A binder for this site must cover small nonpolar side chains while accommodating the charges and exposed backbone beside them, on a surface made of helix, strands and loops. The target is a CYTH domain-containing protein from Lacticaseibacillus, and the binder is a 63-residue minibinder that meets it with two helices. All structures here are models, and every effect on binding comes from calculation rather than from a laboratory measurement.

Target sequence: MISQEQEVKVMLTQSQADAIAAAYPFSAPFTQTNTYYDTPDQALRQQGLGLRIRQFATHAEQTLKVPAAGDRVLTELTDPLSVATARALTAAGRLQADGLVARALTARGVDWAQLAPFAQATTTRRLCQQAEGLLTLDETCYANRTRDRELELEFTDAARAKPFFAQLIARFQLDPTPPRNKVARAAQNVK

Starting binder: DRERELRKYFAQILFIIAIIAAVREDIRNSTNADDRERYEEEYEDLVRELRKLIRRLIRFLRQ

Every substitution is made in the binder. Each variant is built on, and compared with, the running best, which at first is the starting design.

What follows from Y39->H + L46->T, both in the second helix?

Prediction: Binding is much weaker, and the binder has no reliable placement. Its Y39 only grazes the target's D98 and R103, while its L46 rests against the target's I2. Threonine is shorter and more polar than leucine and may cover I2 poorly, but either substitution could be responsible.

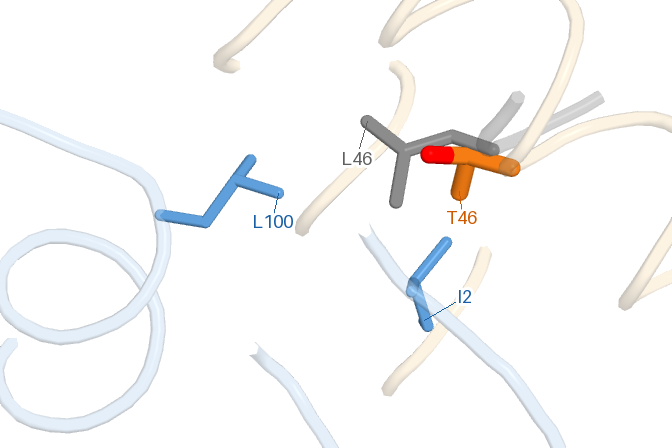
L46->T is shown near the target's I2 and L100, with the old side chain gray, the new one orange and target residues blue. Throughout, dashed lines are the polar contacts of just the one model drawn; the text goes by what most predictions agree on, which may be fewer bonds.

How does the binder fare with Q12->W + R38->V, one in each helix?

Prediction: The modelled interaction gets far weaker, leaving the pose uncertain. The binder's Q12 lies against the target's A68 and A69 and hydrogen-bonds to T75 and the A69 backbone. Its R38 forms a salt bridge with the target's D98. Bulky tryptophan is a poor mimic of glutamine and valine has no charge, so both are plausible causes.

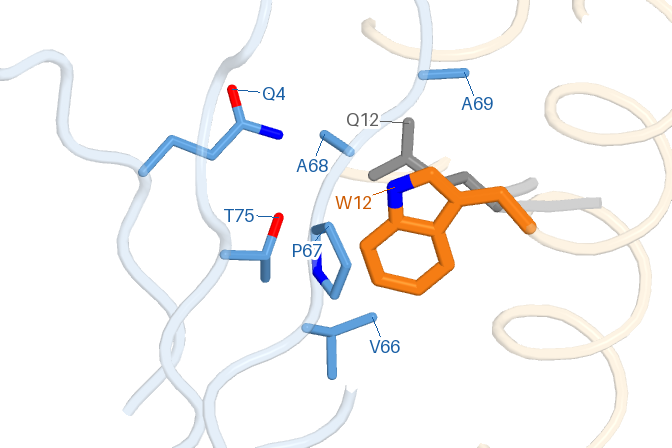
Q12->W is shown with the target's Q4, V66, P67, A68, A69 and T75.

What does Y39->A do on its own?

Prediction: It weakens binding. The tyrosine's faint contact with the target's D98 and R103 disappears, although the binder's Q12 gains a hydrogen bond to the target's Q4. So little lost contact hardly explains the result; the ring may help position neighbouring side chains.

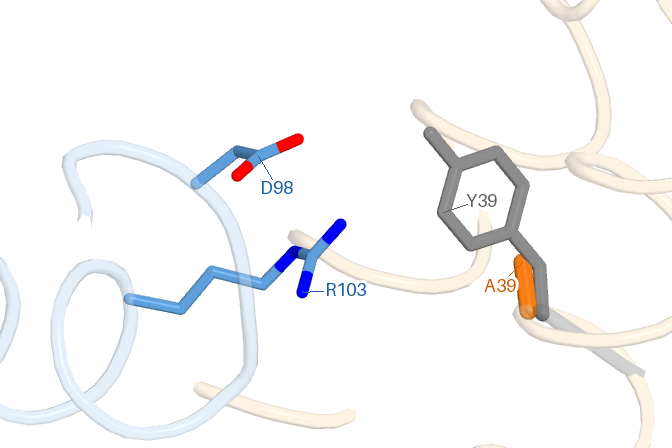
Y39->A is shown beside the target's D98 and R103.

What happens with Y9->Q + R56->Y, in the first and second helices?

Prediction: Binding falls sharply, and no dependable pose emerges. The binder's Y9 leans on the target's A69, and its R56 hydrogen-bonds to the target's Q4 and A69 backbone. The pair removes both a ring and a flexible hydrogen-bond donor from the same loop, and their effects cannot be separated.

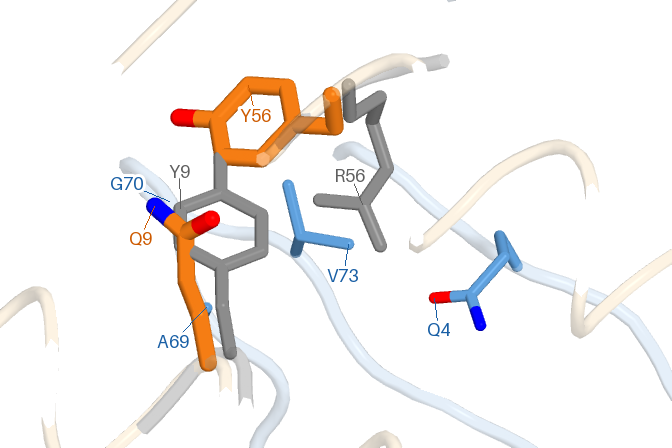
R56->Y and Y9->Q are shown with the target's Q4, A69, G70 and V73.

How does F15->K + L46->M, again one in each helix, compare?

Prediction: Binding is weaker, and the binder adopts a different pose. Its F15 originally nestles among the target's V66, L77, A104, A107 and R108, whereas K15 merely brushes T106. Binder position 46 moves from the target's I2 to A104 and A107. A positive charge probably suits the largely nonpolar patch poorly, though methionine may contribute to the shift.

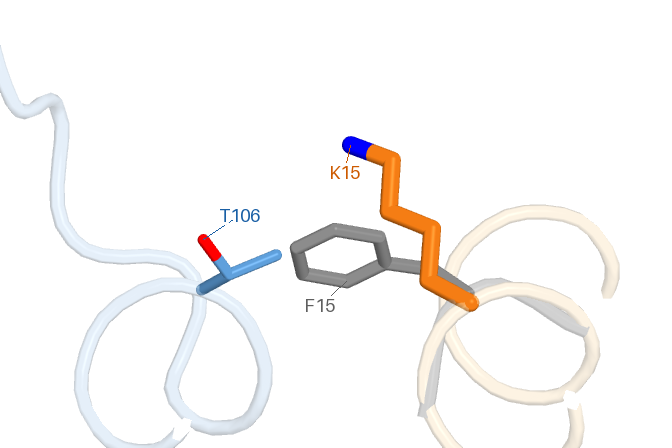
F15->K is shown near the target's T106, with the old binder laid onto the new pose.

What is the effect of E5->M, early in the first helix?

Prediction: The modelled interaction gets much weaker, with no trustworthy pose. The binder's E5 touches the target's A69 and hydrogen-bonds to the G70 backbone. Methionine has similar length but no carboxylate, which suggests that the polar tip matters at this loop.

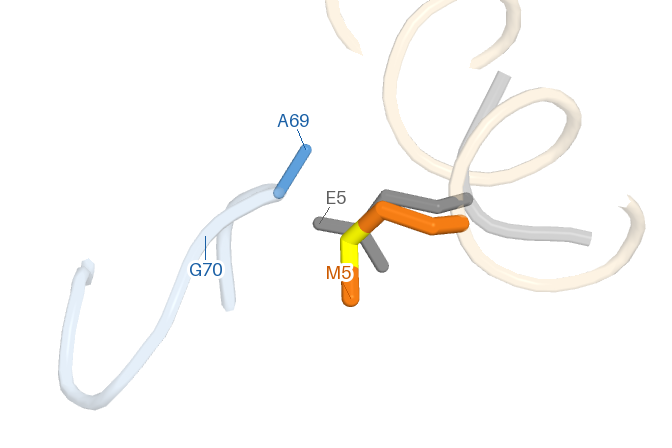
E5->M is shown next to the target's A69 and G70.

And V23->R, farther along that helix?

Prediction: Binding is far weaker, and the binder's position becomes uncertain. Its V23 is only just in reach of the target's L100 and R103. Arginine would bring a long, positive side chain toward R103, so repulsion or crowding is a reasonable explanation.

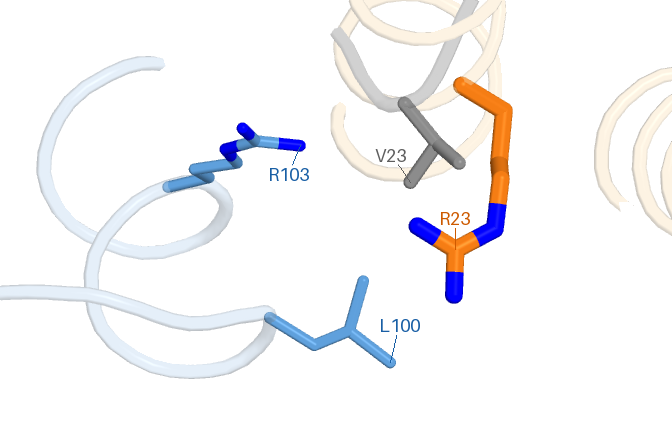
V23->R is shown with the target's L100 and R103.

What comes of Y9->R alone?

Prediction: This substitution greatly weakens binding and yields no credible pose. The binder's tyrosine offers a flat face to the target's A69. A flexible, charged arginine may be a poor cover for that small nonpolar side chain.

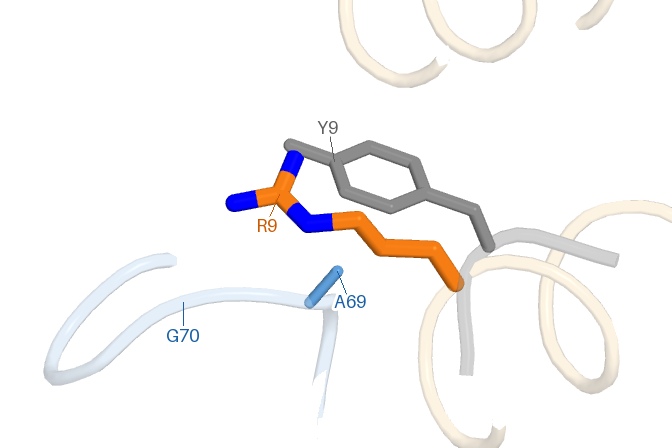
Y9->R is shown beside the target's A69 and G70.

How do the neighbouring substitutions F15->N + I16->M affect the complex?

Prediction: Binding is much weaker, and the model cannot settle on a pose. The binder's I16 scarcely meets the target's I2, whereas F15 covers the patch around the target's V66, L77 and A104. Small, polar asparagine is therefore the likelier cause, although it is not tested alone.

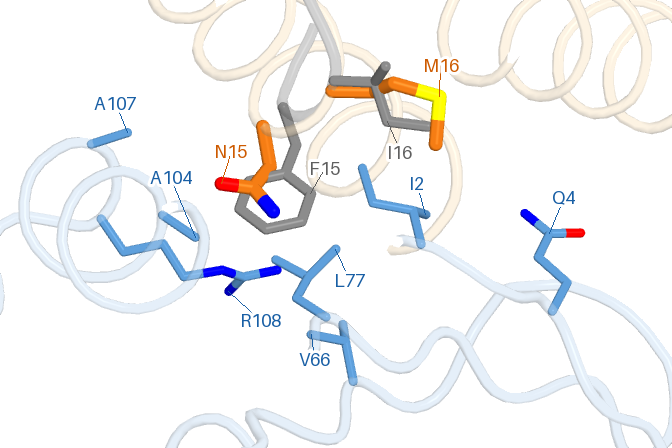
F15->N and I16->M are shown with the target's I2, Q4, V66, L77, A104, A107 and R108.

What about E5->R + F15->N, both in the first helix?

Prediction: The modelled interaction gets far weaker, again without a reliable pose. Arginine cannot accept a hydrogen bond from the target's G70 backbone as glutamate can, and asparagine lacks the ring that lies against the target's V66 and A104. Either loss might be enough.

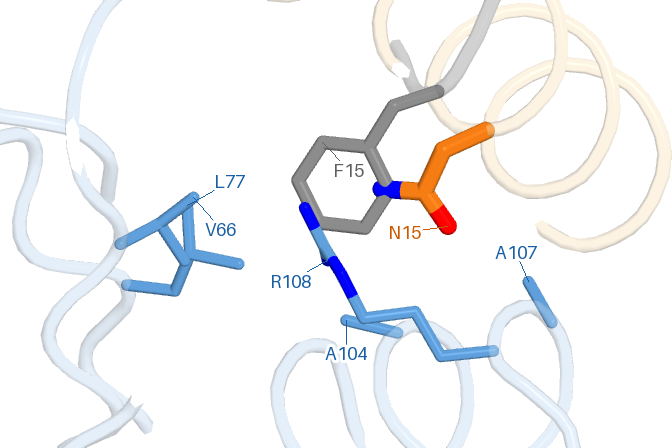
F15->N is shown with the target's V66, L77, A104, A107 and R108.

What does I19->Y do in the middle of the first helix?

Prediction: It weakens binding considerably, and the placement is doubtful. The binder's I19 sits against A104 in the target's helix. An alanine lets the opposing helix approach closely, so there may be too little room for tyrosine.

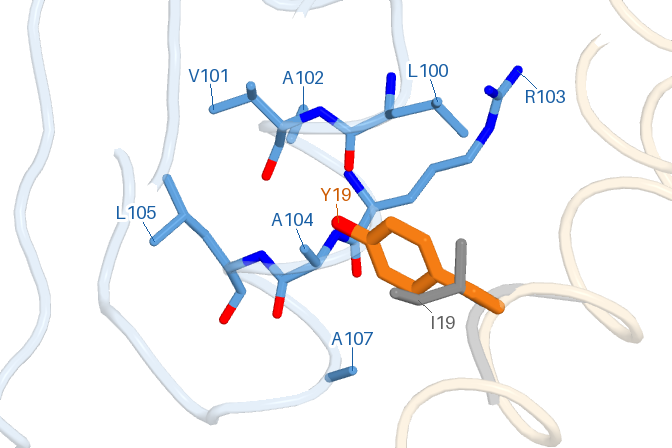
I19->Y is shown near the target's L100 to L105 and A107, with the variant laid onto the earlier design's pose.

How does E49->F, in the second helix, change things?

Prediction: Binding is much stronger, and this variant becomes the running best. The binder's E49 touches the target's I2 and S3 and hydrogen-bonds to the Q4 backbone. Phenylalanine gives up that bond but lies across I2, S3, Q4 and T75. Elsewhere, the binder's D45 gains a hydrogen bond to the target's I2 backbone, and R56 loses its bond to the target's A69 backbone. The ring probably covers these strands more fully and avoids the cost of shielding a charge from water.

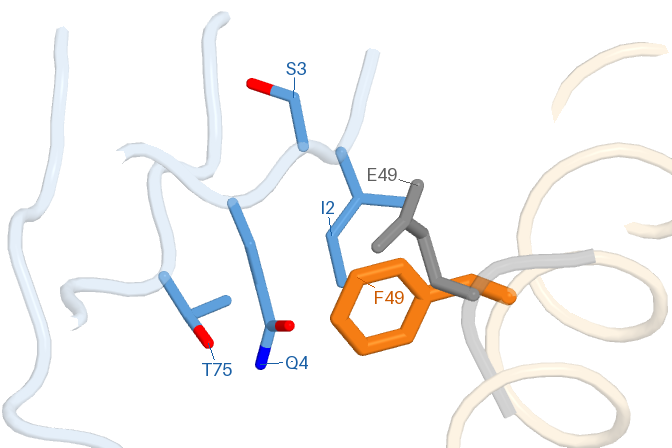
E49->F is shown with the target's I2, S3, Q4 and T75.

With F49 carried forward, what follows from D26->Q + F49->L?

Prediction: The modelled interaction gets much weaker, and no convincing pose remains. The binder's D26 forms a salt bridge with the target's R103, which neutral glutamine cannot do. Leucine stays nonpolar but offers less surface than F49 to the target's I2, S3, Q4 and T75. The variant does not show which change matters more.

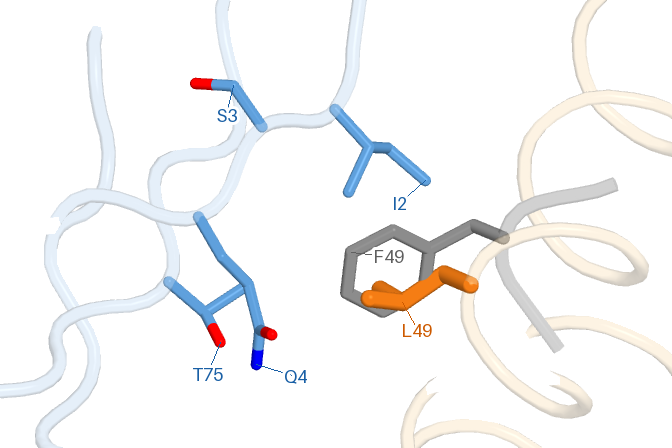
F49->L is shown with the target's I2, S3, Q4 and T75.

What is the result of V23->T + D35->K, one in each helix?

Prediction: Binding is stronger, and both substitutions join the running best. In the F49 background, the binder's V23 rests on the target's R103; threonine keeps that contact and adds a hydrogen bond. The binder's D35 has no lasting target contact, whereas K35 forms a salt bridge with the target's D98. The binder's L46 also reaches the target's L100. Both new side chains complement a nearby charge, but neither can be credited alone.

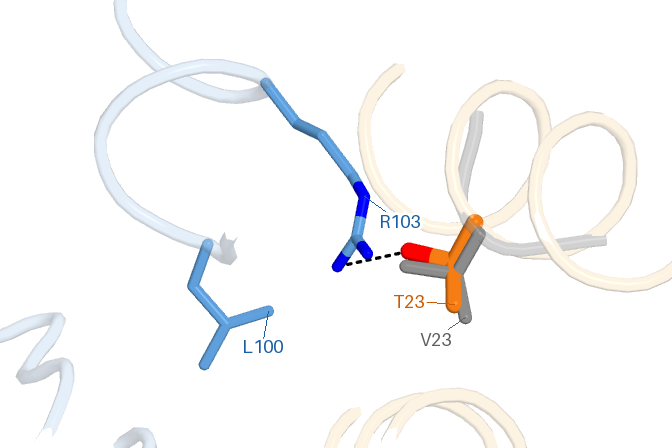
V23->T is shown beside the target's L100 and R103.

How does E44->R + D45->E, in the second helix, compare?

Prediction: Binding is essentially unchanged, so the running best stays as it is. Binder position 44 makes no persistent target contact with either charge. The longer E45 keeps the hydrogen bond that D45 makes to the target's I2 backbone and also touches M1, with no net benefit for the pair.

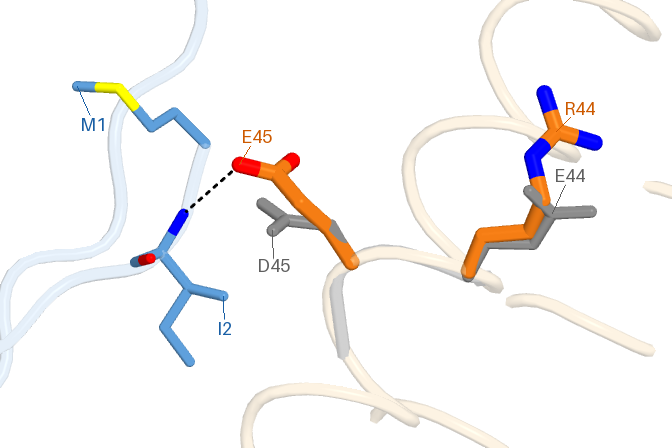
D45->E and E44->R are shown with the target's M1 and I2.

What happens with Y9->F + L46->N, one in each helix?

Prediction: The pair weakens binding. The binder's F9 still meets the target's A69, but N46 retains only I2 of leucine's target partners, I2 and L100. The binder's E42 also loses the target's L100. Meanwhile, its D45 reaches the target's M1 and its R56 regains the bond to the A69 backbone. Poorer coverage of L100 may outweigh those gains, though the missing tyrosine hydroxyl could also matter.

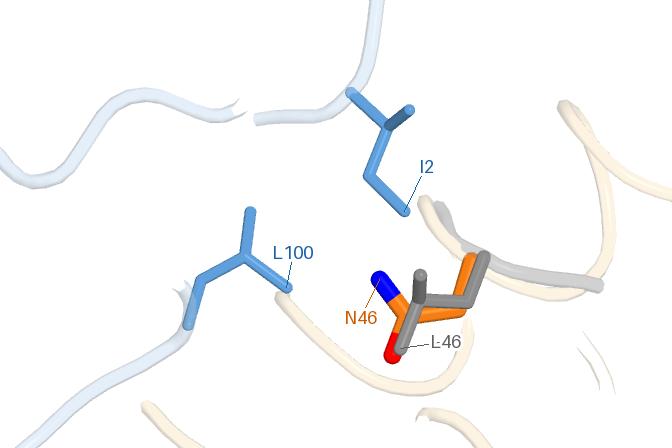
L46->N is shown with the target's I2 and L100.

What does I19->R do in the first helix?

Prediction: Binding is far weaker, with no dependable pose. In the running best, the binder's I19 lies against the target's R103 and A104. Arginine would place like charges together and, like tyrosine, may be too large for the space.

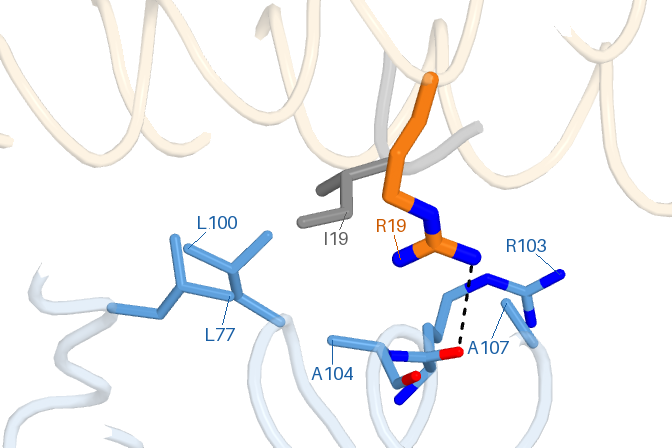
I19->R is shown with the target's L77, L100, R103, A104 and A107.

The best design overall carries V23->T + D35->K + E49->F. Its predicted binding is much stronger than that of the starting design, and its interface is modelled with confidence.

Final binder: DRERELRKYFAQILFIIAIIAATREDIRNSTNADKRERYEEEYEDLVRFLRKLIRRLIRFLRQ

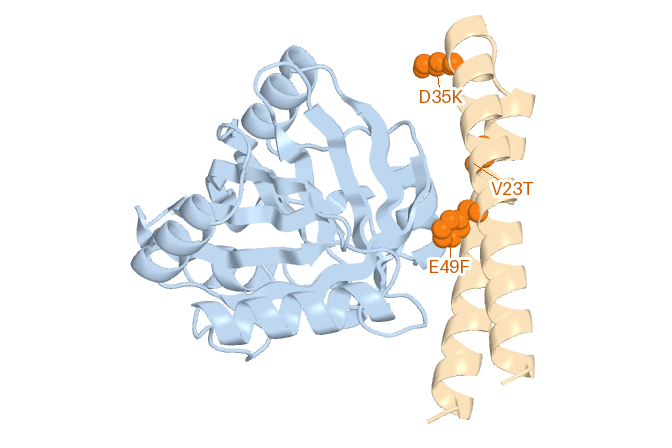
The final complex is shown with the target pale blue, the binder pale orange and the side chains that differ from the start as orange spheres.

The predictions favor nonpolar side chains at the centre of this interface. Binder F15 covers the target's V66, A104, A107 and R108, compact I19 fits against R103 and A104, and L46 spans I2 and L100. The clearest single gain is an aromatic ring at binder position 49, over the target's I2, S3, Q4 and T75.

Around that centre, the models favor matched polar groups. The target's R103 takes salt bridges from binder D26 and E42 and a hydrogen bond from T23. The target's D98 pairs with binder K35 and R38 and hydrogen-bonds to Y39. Binder E5, Q12 and D45 bond to the target's backbone, R56 bonds to its Q4, and Y9 supplies a ring against its A69. Several of these preferences rest on paired substitutions or on modelled contacts alone, and are less certain.

The predictions argue against arginine at binder positions 9, 19 and 23, tyrosine at 19, methionine at 5 and alanine at 39. With the caution due to paired changes, they also disfavor polar or charged replacements for F15 and small polar ones for L46.